Researcher: The target is a DUF1273 domain-containing protein from Eubacteriales, possibly just one domain of it: MDRIIRREPADWRHSVAFTGHRPQKLPFGFDETDPRCVDFKRRLCNSIEMMILEGDTRFISGGALGMDMYAAEAVLTLREQYPEITLEIAIPHDGQTAKWPQSLRDRAERIREEADVITWIAHEYTKRCLFDRNYYMVSHCSVLLACFDGQPGGTAQTIETAHRLGRLITVVRSVRRKVA

The starting design is a 67-residue minibinder: DDDDDNDALAKLLAKMLGLDFKRSGGGAVAGNIFIFAVSDDDDDEESLRRQREAYRKVRRKHRKSLQ

This is the structural model for those sequences.
Amino acid sequence: MDRIIRREPADWRHSVAFTGHRPQKLPFGFDETDPRCVDFKRRLCNSIEMMILEGDTRFISGGALGMDMYAAEAVLTLREQYPEITLEIAIPHDGQTAKWPQSLRDRAERIREEADVITWIAHEYTKRCLFDRNYYMVSHCSVLLACFDGQPGGTAQTIETAHRLGRLITVVRSVRRKVA
Amino acid sequence: DDDDDNDALAKLLAKMLGLDFKRSGGGAVAGNIFIFAVSDDDDDEESLRRQREAYRKVRRKHRKSLQ
Repeated sequence: MDRIIRREPADWRHSVAFTGHRPQKLPFGFDETDPRCVDFKRRLCNSIEMMILEGDTRFISGGALGMDMYAAEAVLTLREQYPEITLEIAIPHDGQTAKWPQSLRDRAERIREEADVITWIAHEYTKRCLFDRNYYMVSHCSVLLACFDGQPGGTAQTIETAHRLGRLITVVRSVRRKVA
Repeated sequence: DDDDDNDALAKLLAKMLGLDFKRSGGGAVAGNIFIFAVSDDDDDEESLRRQREAYRKVRRKHRKSLQ
């Protein structure tokens, strides 16, 4: 595991990790202009701010598209108001963004340049690199903030792991059940 | 209705993790689980204040459990 530390992060007791769906599993997909996506990002930002106000200063994103990216950007925006908070990107392997469209690769690179800490779980792809990244995140936080709507899968598995480790599990839903 | 959806999710998570479910103002709570509210008035200052207070109680209780 290899790291760049630009600002020293808080320990796990004051740390939040993010988990959640990629755009393919979100109701608004890749359309970030969809009012449902705008609303989700607003509620996500409010949730992160509540965590800041309760003394959490280290925020760890897995660097993926969707929840991971939106949460990372929210932290960077909130860092303007709360300069003590830090963003960490936990990268499963060097090729994480290789197949993404150029605009999304550029966006991920900007996030990584702005981040306070970069942690590489692996440099080359391995079968377990995504699981190992998620375990690193859960084991280095006291709070997990999940975008979860009840479906089985990797997010549910990460929630179960966080619970087994005694972490606080917090959930923000991707959409409201009813749309007015 | 939005509170009912959060309650259903909290009950599912509680069952999945072997926990008791309980509602708290501003969110649903089950053991080590807190679900943020999704009301139509989310940016209403009163709604945000209630969520903040509910989260504060859960987070502080959890910090004490870590000592």

Where does it sit?

Modeller: Its third strand pairs with the target strand carrying I169 and V171. Its first helix lies against target F148 and H163, and its second crosses target M50, E54 and D56. Structures and binding outcomes alike are computational estimates, and none has been measured.

Researcher: Does affinity improve with binder replacements L to V at position 12, I to M at 33, V to G at 58 and R to N at 59?

Modeller: No, predicted affinity drops sharply, so the starting design remains the incumbent. Binder R59 forms a salt bridge with target D56 and hydrogen bonds to target S142 and the R13 backbone; the shorter N59 loses these. Binder G58 gives up target L168, and strand pairing loosens. Any of these losses could contribute.

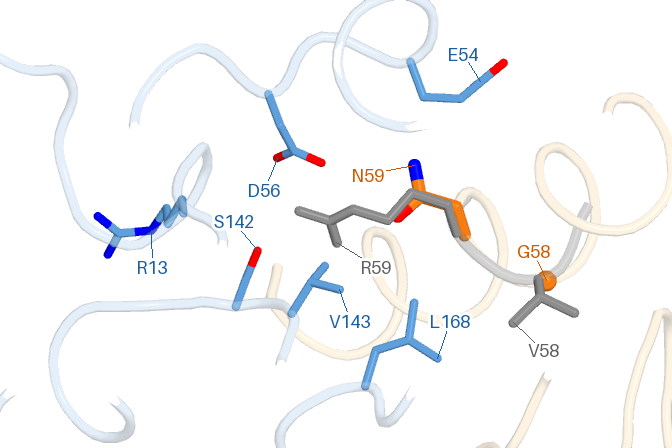
R to N at position 59 and V to G at 58 near target D56, S142 and L168, with old side chains gray, new ones orange and target residues blue. Only one of the repeated predictions is pictured each time, with dashes for its possible hydrogen bonds; the text counts only contacts that most of the models share.

Researcher: What do D to A at position 5, N to A at 6, D to E at 44 and V to E at 58 do to binding?

Modeller: They strengthen predicted binding, and this variant becomes the incumbent. Binder D44 has no lasting contact, whereas the longer E44 forms salt bridges with target R42 and R176. That may outweigh losing the bridge from binder D5 to target R177, though no replacement is isolated.

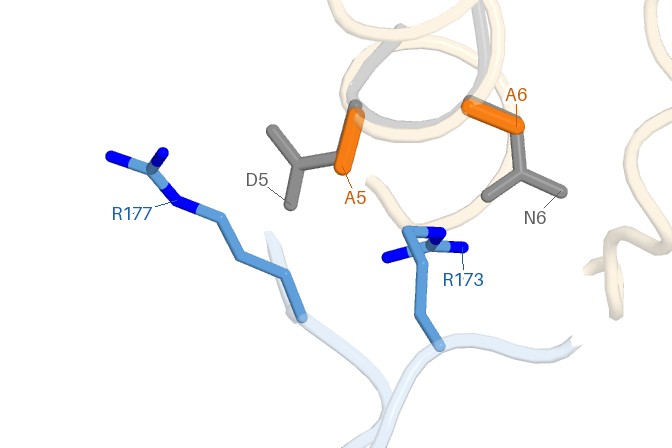
D to A at position 5 and N to A at 6, near target R173 and R177.

Researcher: Would L to W at position 13 and L to I at 48 help or hurt?

Modeller: Neither, really, in the prediction, so the incumbent stays. Binder W13 keeps target F148 and also reaches I159 and E160, while binder I48 eases away from target N46. The effects may cancel, or both be small.

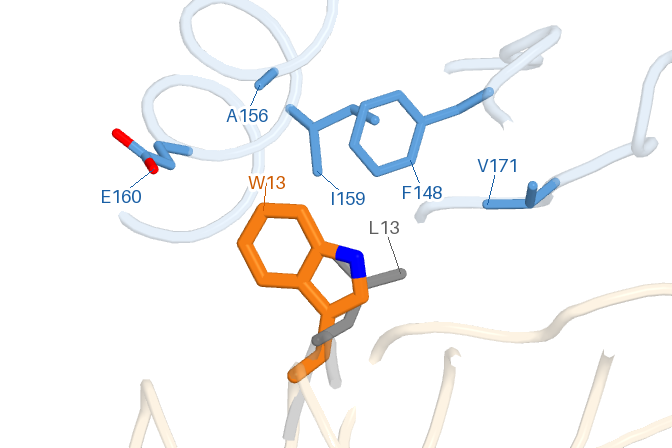
L to W at position 13, near target F148, I159 and E160.

Researcher: Could you tell me whether F to L at position 36 and V to Y at 38 improve affinity?

Modeller: Yes, predicted affinity improves, and both carry forward. Binder L36 keeps target M50 and the backbone bond to V171, trading target S47 and V172 for T170. Binder Y38 retains target R176 and adds R43. Aromatic rings lie well against arginine, which may contribute.

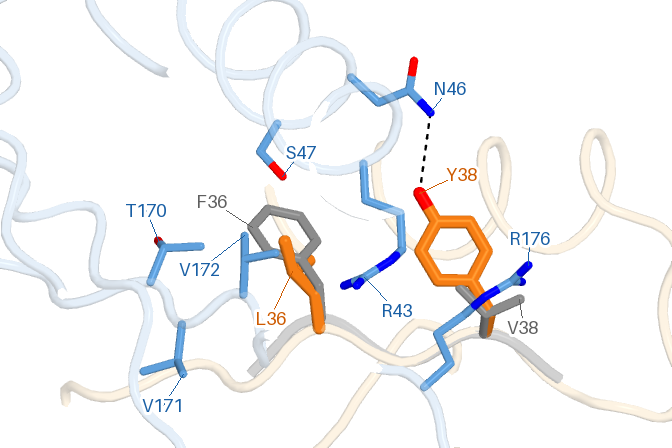
F to L at position 36 and V to Y at 38, near target R43, T170 and R176.

Researcher: What do D to S at position 1 and D to A at 4 do?

Modeller: They strengthen modelled binding, giving a new incumbent. The contacts don't explain it: binder position 1 only grazes the target's tail before and after, and position 4 has no stable partner.

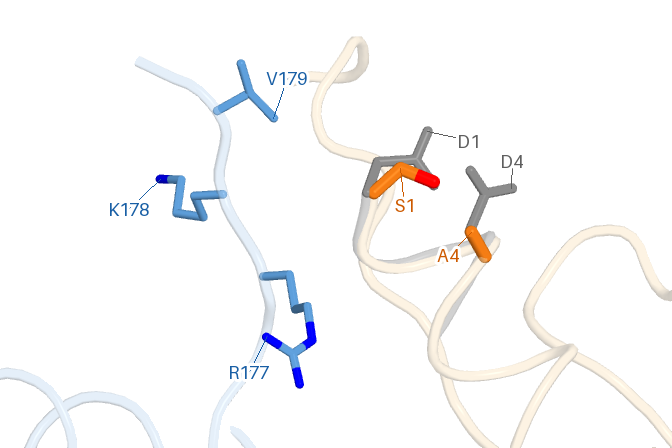
D to S at position 1 and D to A at 4, with target R177, K178 and V179.

Researcher: Would F to V at position 34 and Q to I at 51 help or hurt?

Modeller: Hurt, by prediction, so neither is kept. Binder V34 preserves the backbone bonds to target I169 and V171, and binder I51 meets target M50 more fully. Those contacts leave the decline unexplained.

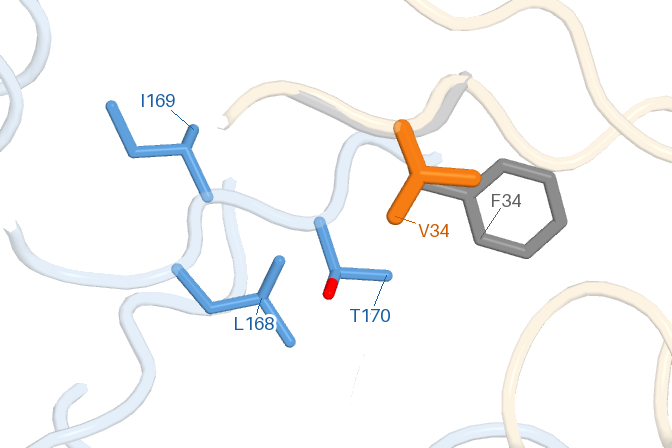
F to V at position 34, near target L168, I169 and T170.

Researcher: Does affinity improve with L to Q at position 13 and I to M at 33?

Modeller: No, computed affinity falls steeply, and the incumbent stands. Binder Q13 still meets target F148, but puts a polar amide against a nonpolar ring, a plausible cost. Binder M33 keeps target I169 and adds V171, while binder D2 loses target R173 and R176.

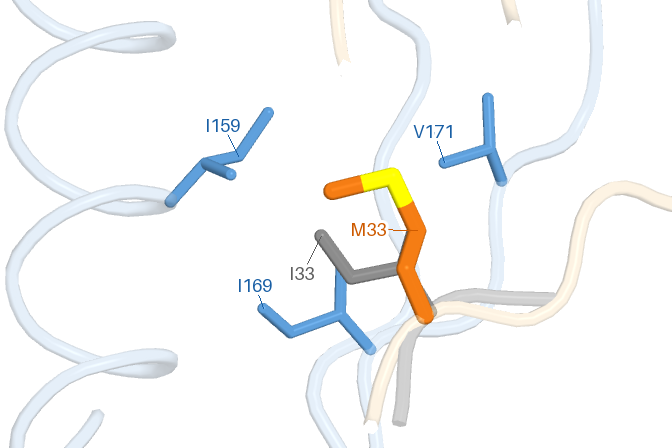
I to M at position 33, near target I159, I169 and V171.

Researcher: What happens to binding with L to F at position 9 and L to V at 36?

Modeller: It is predicted to weaken, so both are dropped. Binder F9 trades target R173 for G150, and binder L13 and L17 lose target F148 and H163 respectively, suggesting the ring displaces the first helix. The shorter binder V36 also loses target M50 and T170, meeting V172 instead.

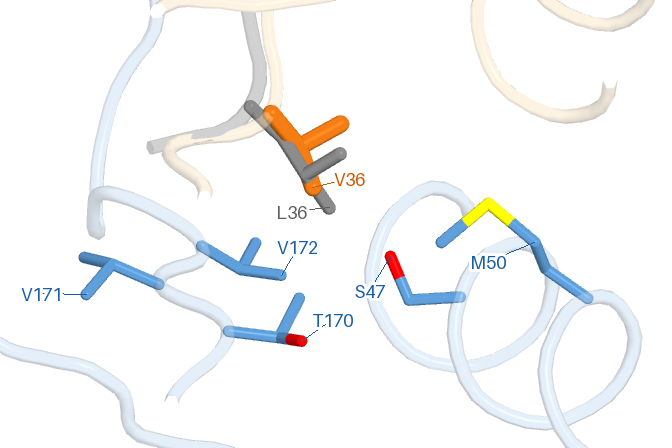
L to V at position 36, near target M50, T170 and V172.

Researcher: Would D to P at position 2 and L to M at 19 help or hurt?

Modeller: They are expected to hurt, leaving the incumbent in place. Binder D2 has a salt bridge to target R173 and hydrogen bonds to the target R177 backbone. Proline, lacking both charge and a backbone NH, holds no contact, which may explain the decline. Binder position 19 stays against target H163.

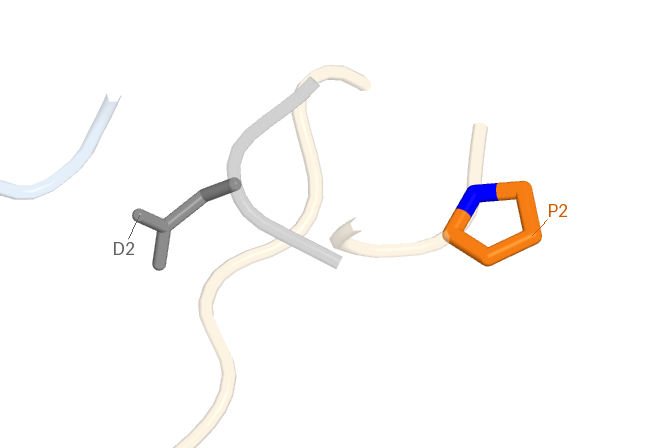
D to P at position 2, with the old binder laid onto the new pose and no target residue close enough to draw.

Researcher: Do L to F at position 9 and D to E at 40 improve affinity?

Modeller: No, predicted affinity drops greatly, and neither is retained. With binder F9, the same first-helix contacts to target F148 and H163 disappear again, supporting the idea of crowding. Binder E40 only brushes target K178, where the aspartate rests more closely.

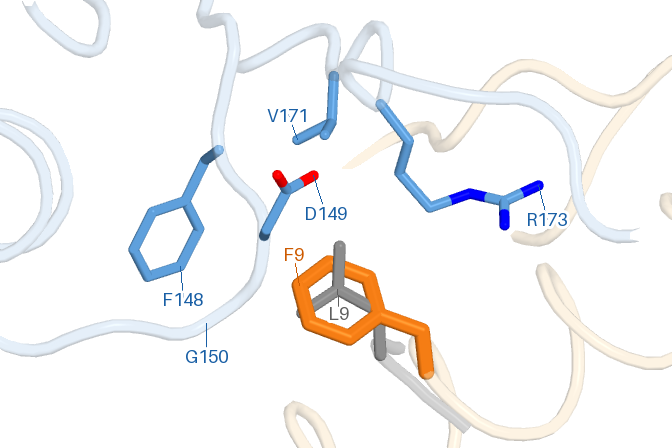
L to F at position 9, near target F148, D149, G150 and R173.

Researcher: What do I to Y at position 33 and L to F at 36 do to binding?

Modeller: They weaken it in the prediction, so the incumbent holds. Binder Y33 keeps target I169 and adds H163, while binder F36 swaps target T170 for S47. Binder D2 loses its bonds to target R173, so the bulkier strand may shift the fit elsewhere.

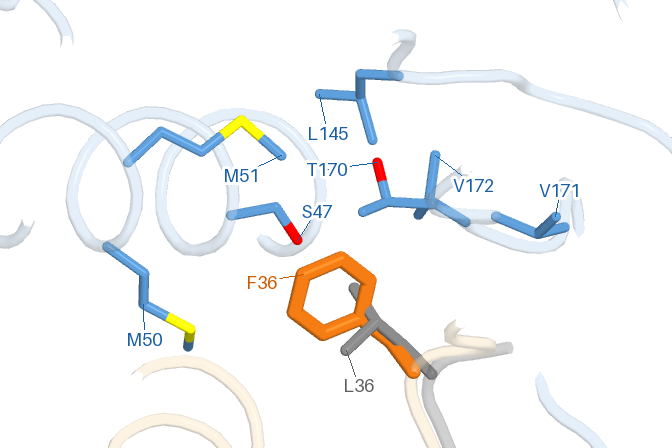
L to F at position 36, near target S47, M50 and T170.

Researcher: Would I to Y at position 35 and Q to W at 51 help or hurt?

Modeller: Hurt badly, as modelled, and the variant is set aside. Binder Y35 still meets target V171, and binder W51 leans more fully on target M50. However, binder D2 loses its bonds to target R173, and binder Y55 loses target L168. The large rings may disturb the seating.

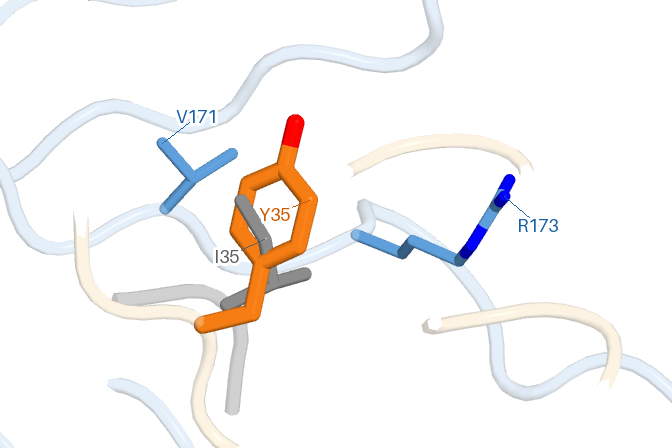
I to Y at position 35, near target V171 and R173.

Researcher: Does affinity improve with S to D at position 1 and R to Q at 63?

Modeller: No, predicted affinity is steady, and the incumbent remains. Binder D1 only skims the target's tail. Binder Q63 loses the salt bridge to target D56 and the hydrogen bond to the target E54 backbone, so these look dispensable here.

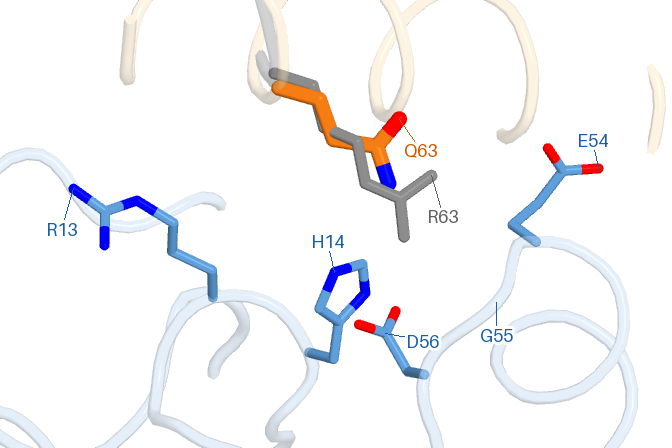
R to Q at position 63, near target H14, E54 and D56.

Researcher: What do I to V at position 35 and L to M at 48 do?

Modeller: Nothing notable; computed binding holds steady, and neither is adopted. Binder V35 keeps target V171 and binder M48 keeps target N46, as suits conservative nonpolar replacements.

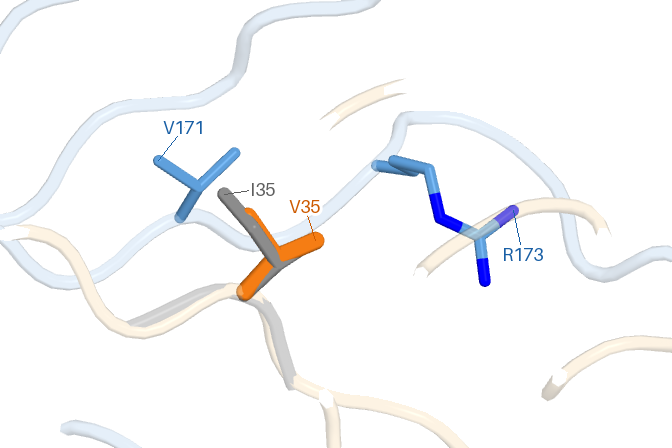
I to V at position 35, near target V171 and R173.

Researcher: Would D to A at position 40 and L to K at 66 help or hurt?

Modeller: Neither, by prediction, so the incumbent stays. Binder A40 lets go of target K178. Binder K66 exchanges nonpolar contact with target W12 for a hydrogen bond to the target G166 backbone, and binder R59 loses its bond to target S142. These edges seem adaptable.

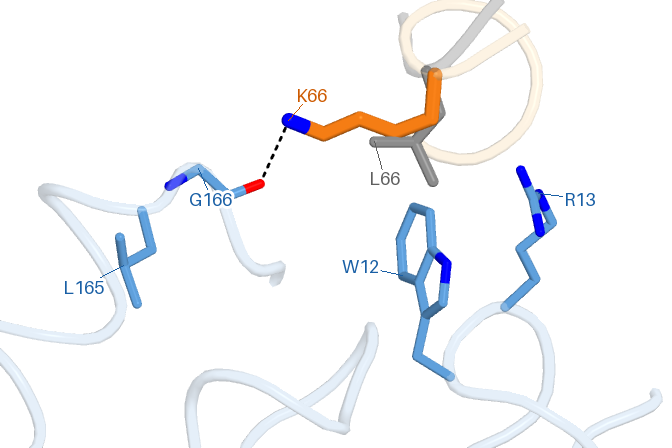
L to K at position 66, near target W12 and G166.

Researcher: Which design is best overall?

Modeller: The one carrying binder S1, A4, A5, A6, L36, Y38, E44 and E58. It has a confidently modelled interface and is predicted to bind far better than the start: SDDAAADALAKLLAKMLGLDFKRSGGGAVAGNIFILAYSDDDDEEESLRRQREAYRKERRKHRKSLQ

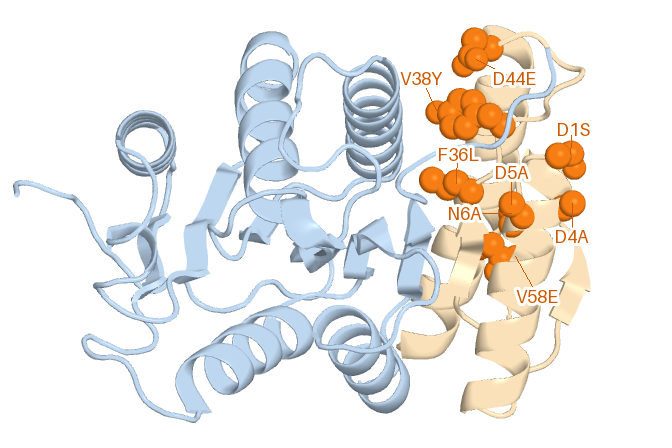
The final complex, target pale blue and binder pale orange, with side chains that differ from the start as orange spheres.

Researcher: What does this target want from a binder?

Modeller: Replacements come in groups, so individual preferences are inferences. The predictions favor a strand whose backbone pairs with target I169 and V171, with moderate aliphatic side chains at binder positions 33, 35 and 36. Nearby, they favor binder Y38 against target R43 and R176, and a long acid at binder 44 reaching target R42 and R176.

On the first helix, they favor binder D2 bonded to target R173 and R177, with leucine at binder 9 and a nonpolar residue at 13 against target F148. On the second, the best design keeps aromatic binder Y55 over target M50 and basic binder R59 paired with target D56, while binder positions 48, 63 and 66 tolerate some change.

Variants predicted to bind less well include those with proline at binder 2, phenylalanine at 9, glutamine at 13, valine at 34, asparagine at 59, or large rings at 33, 35 or 51. Extra local contact is no assurance of better predicted binding, especially when contacts elsewhere are lost.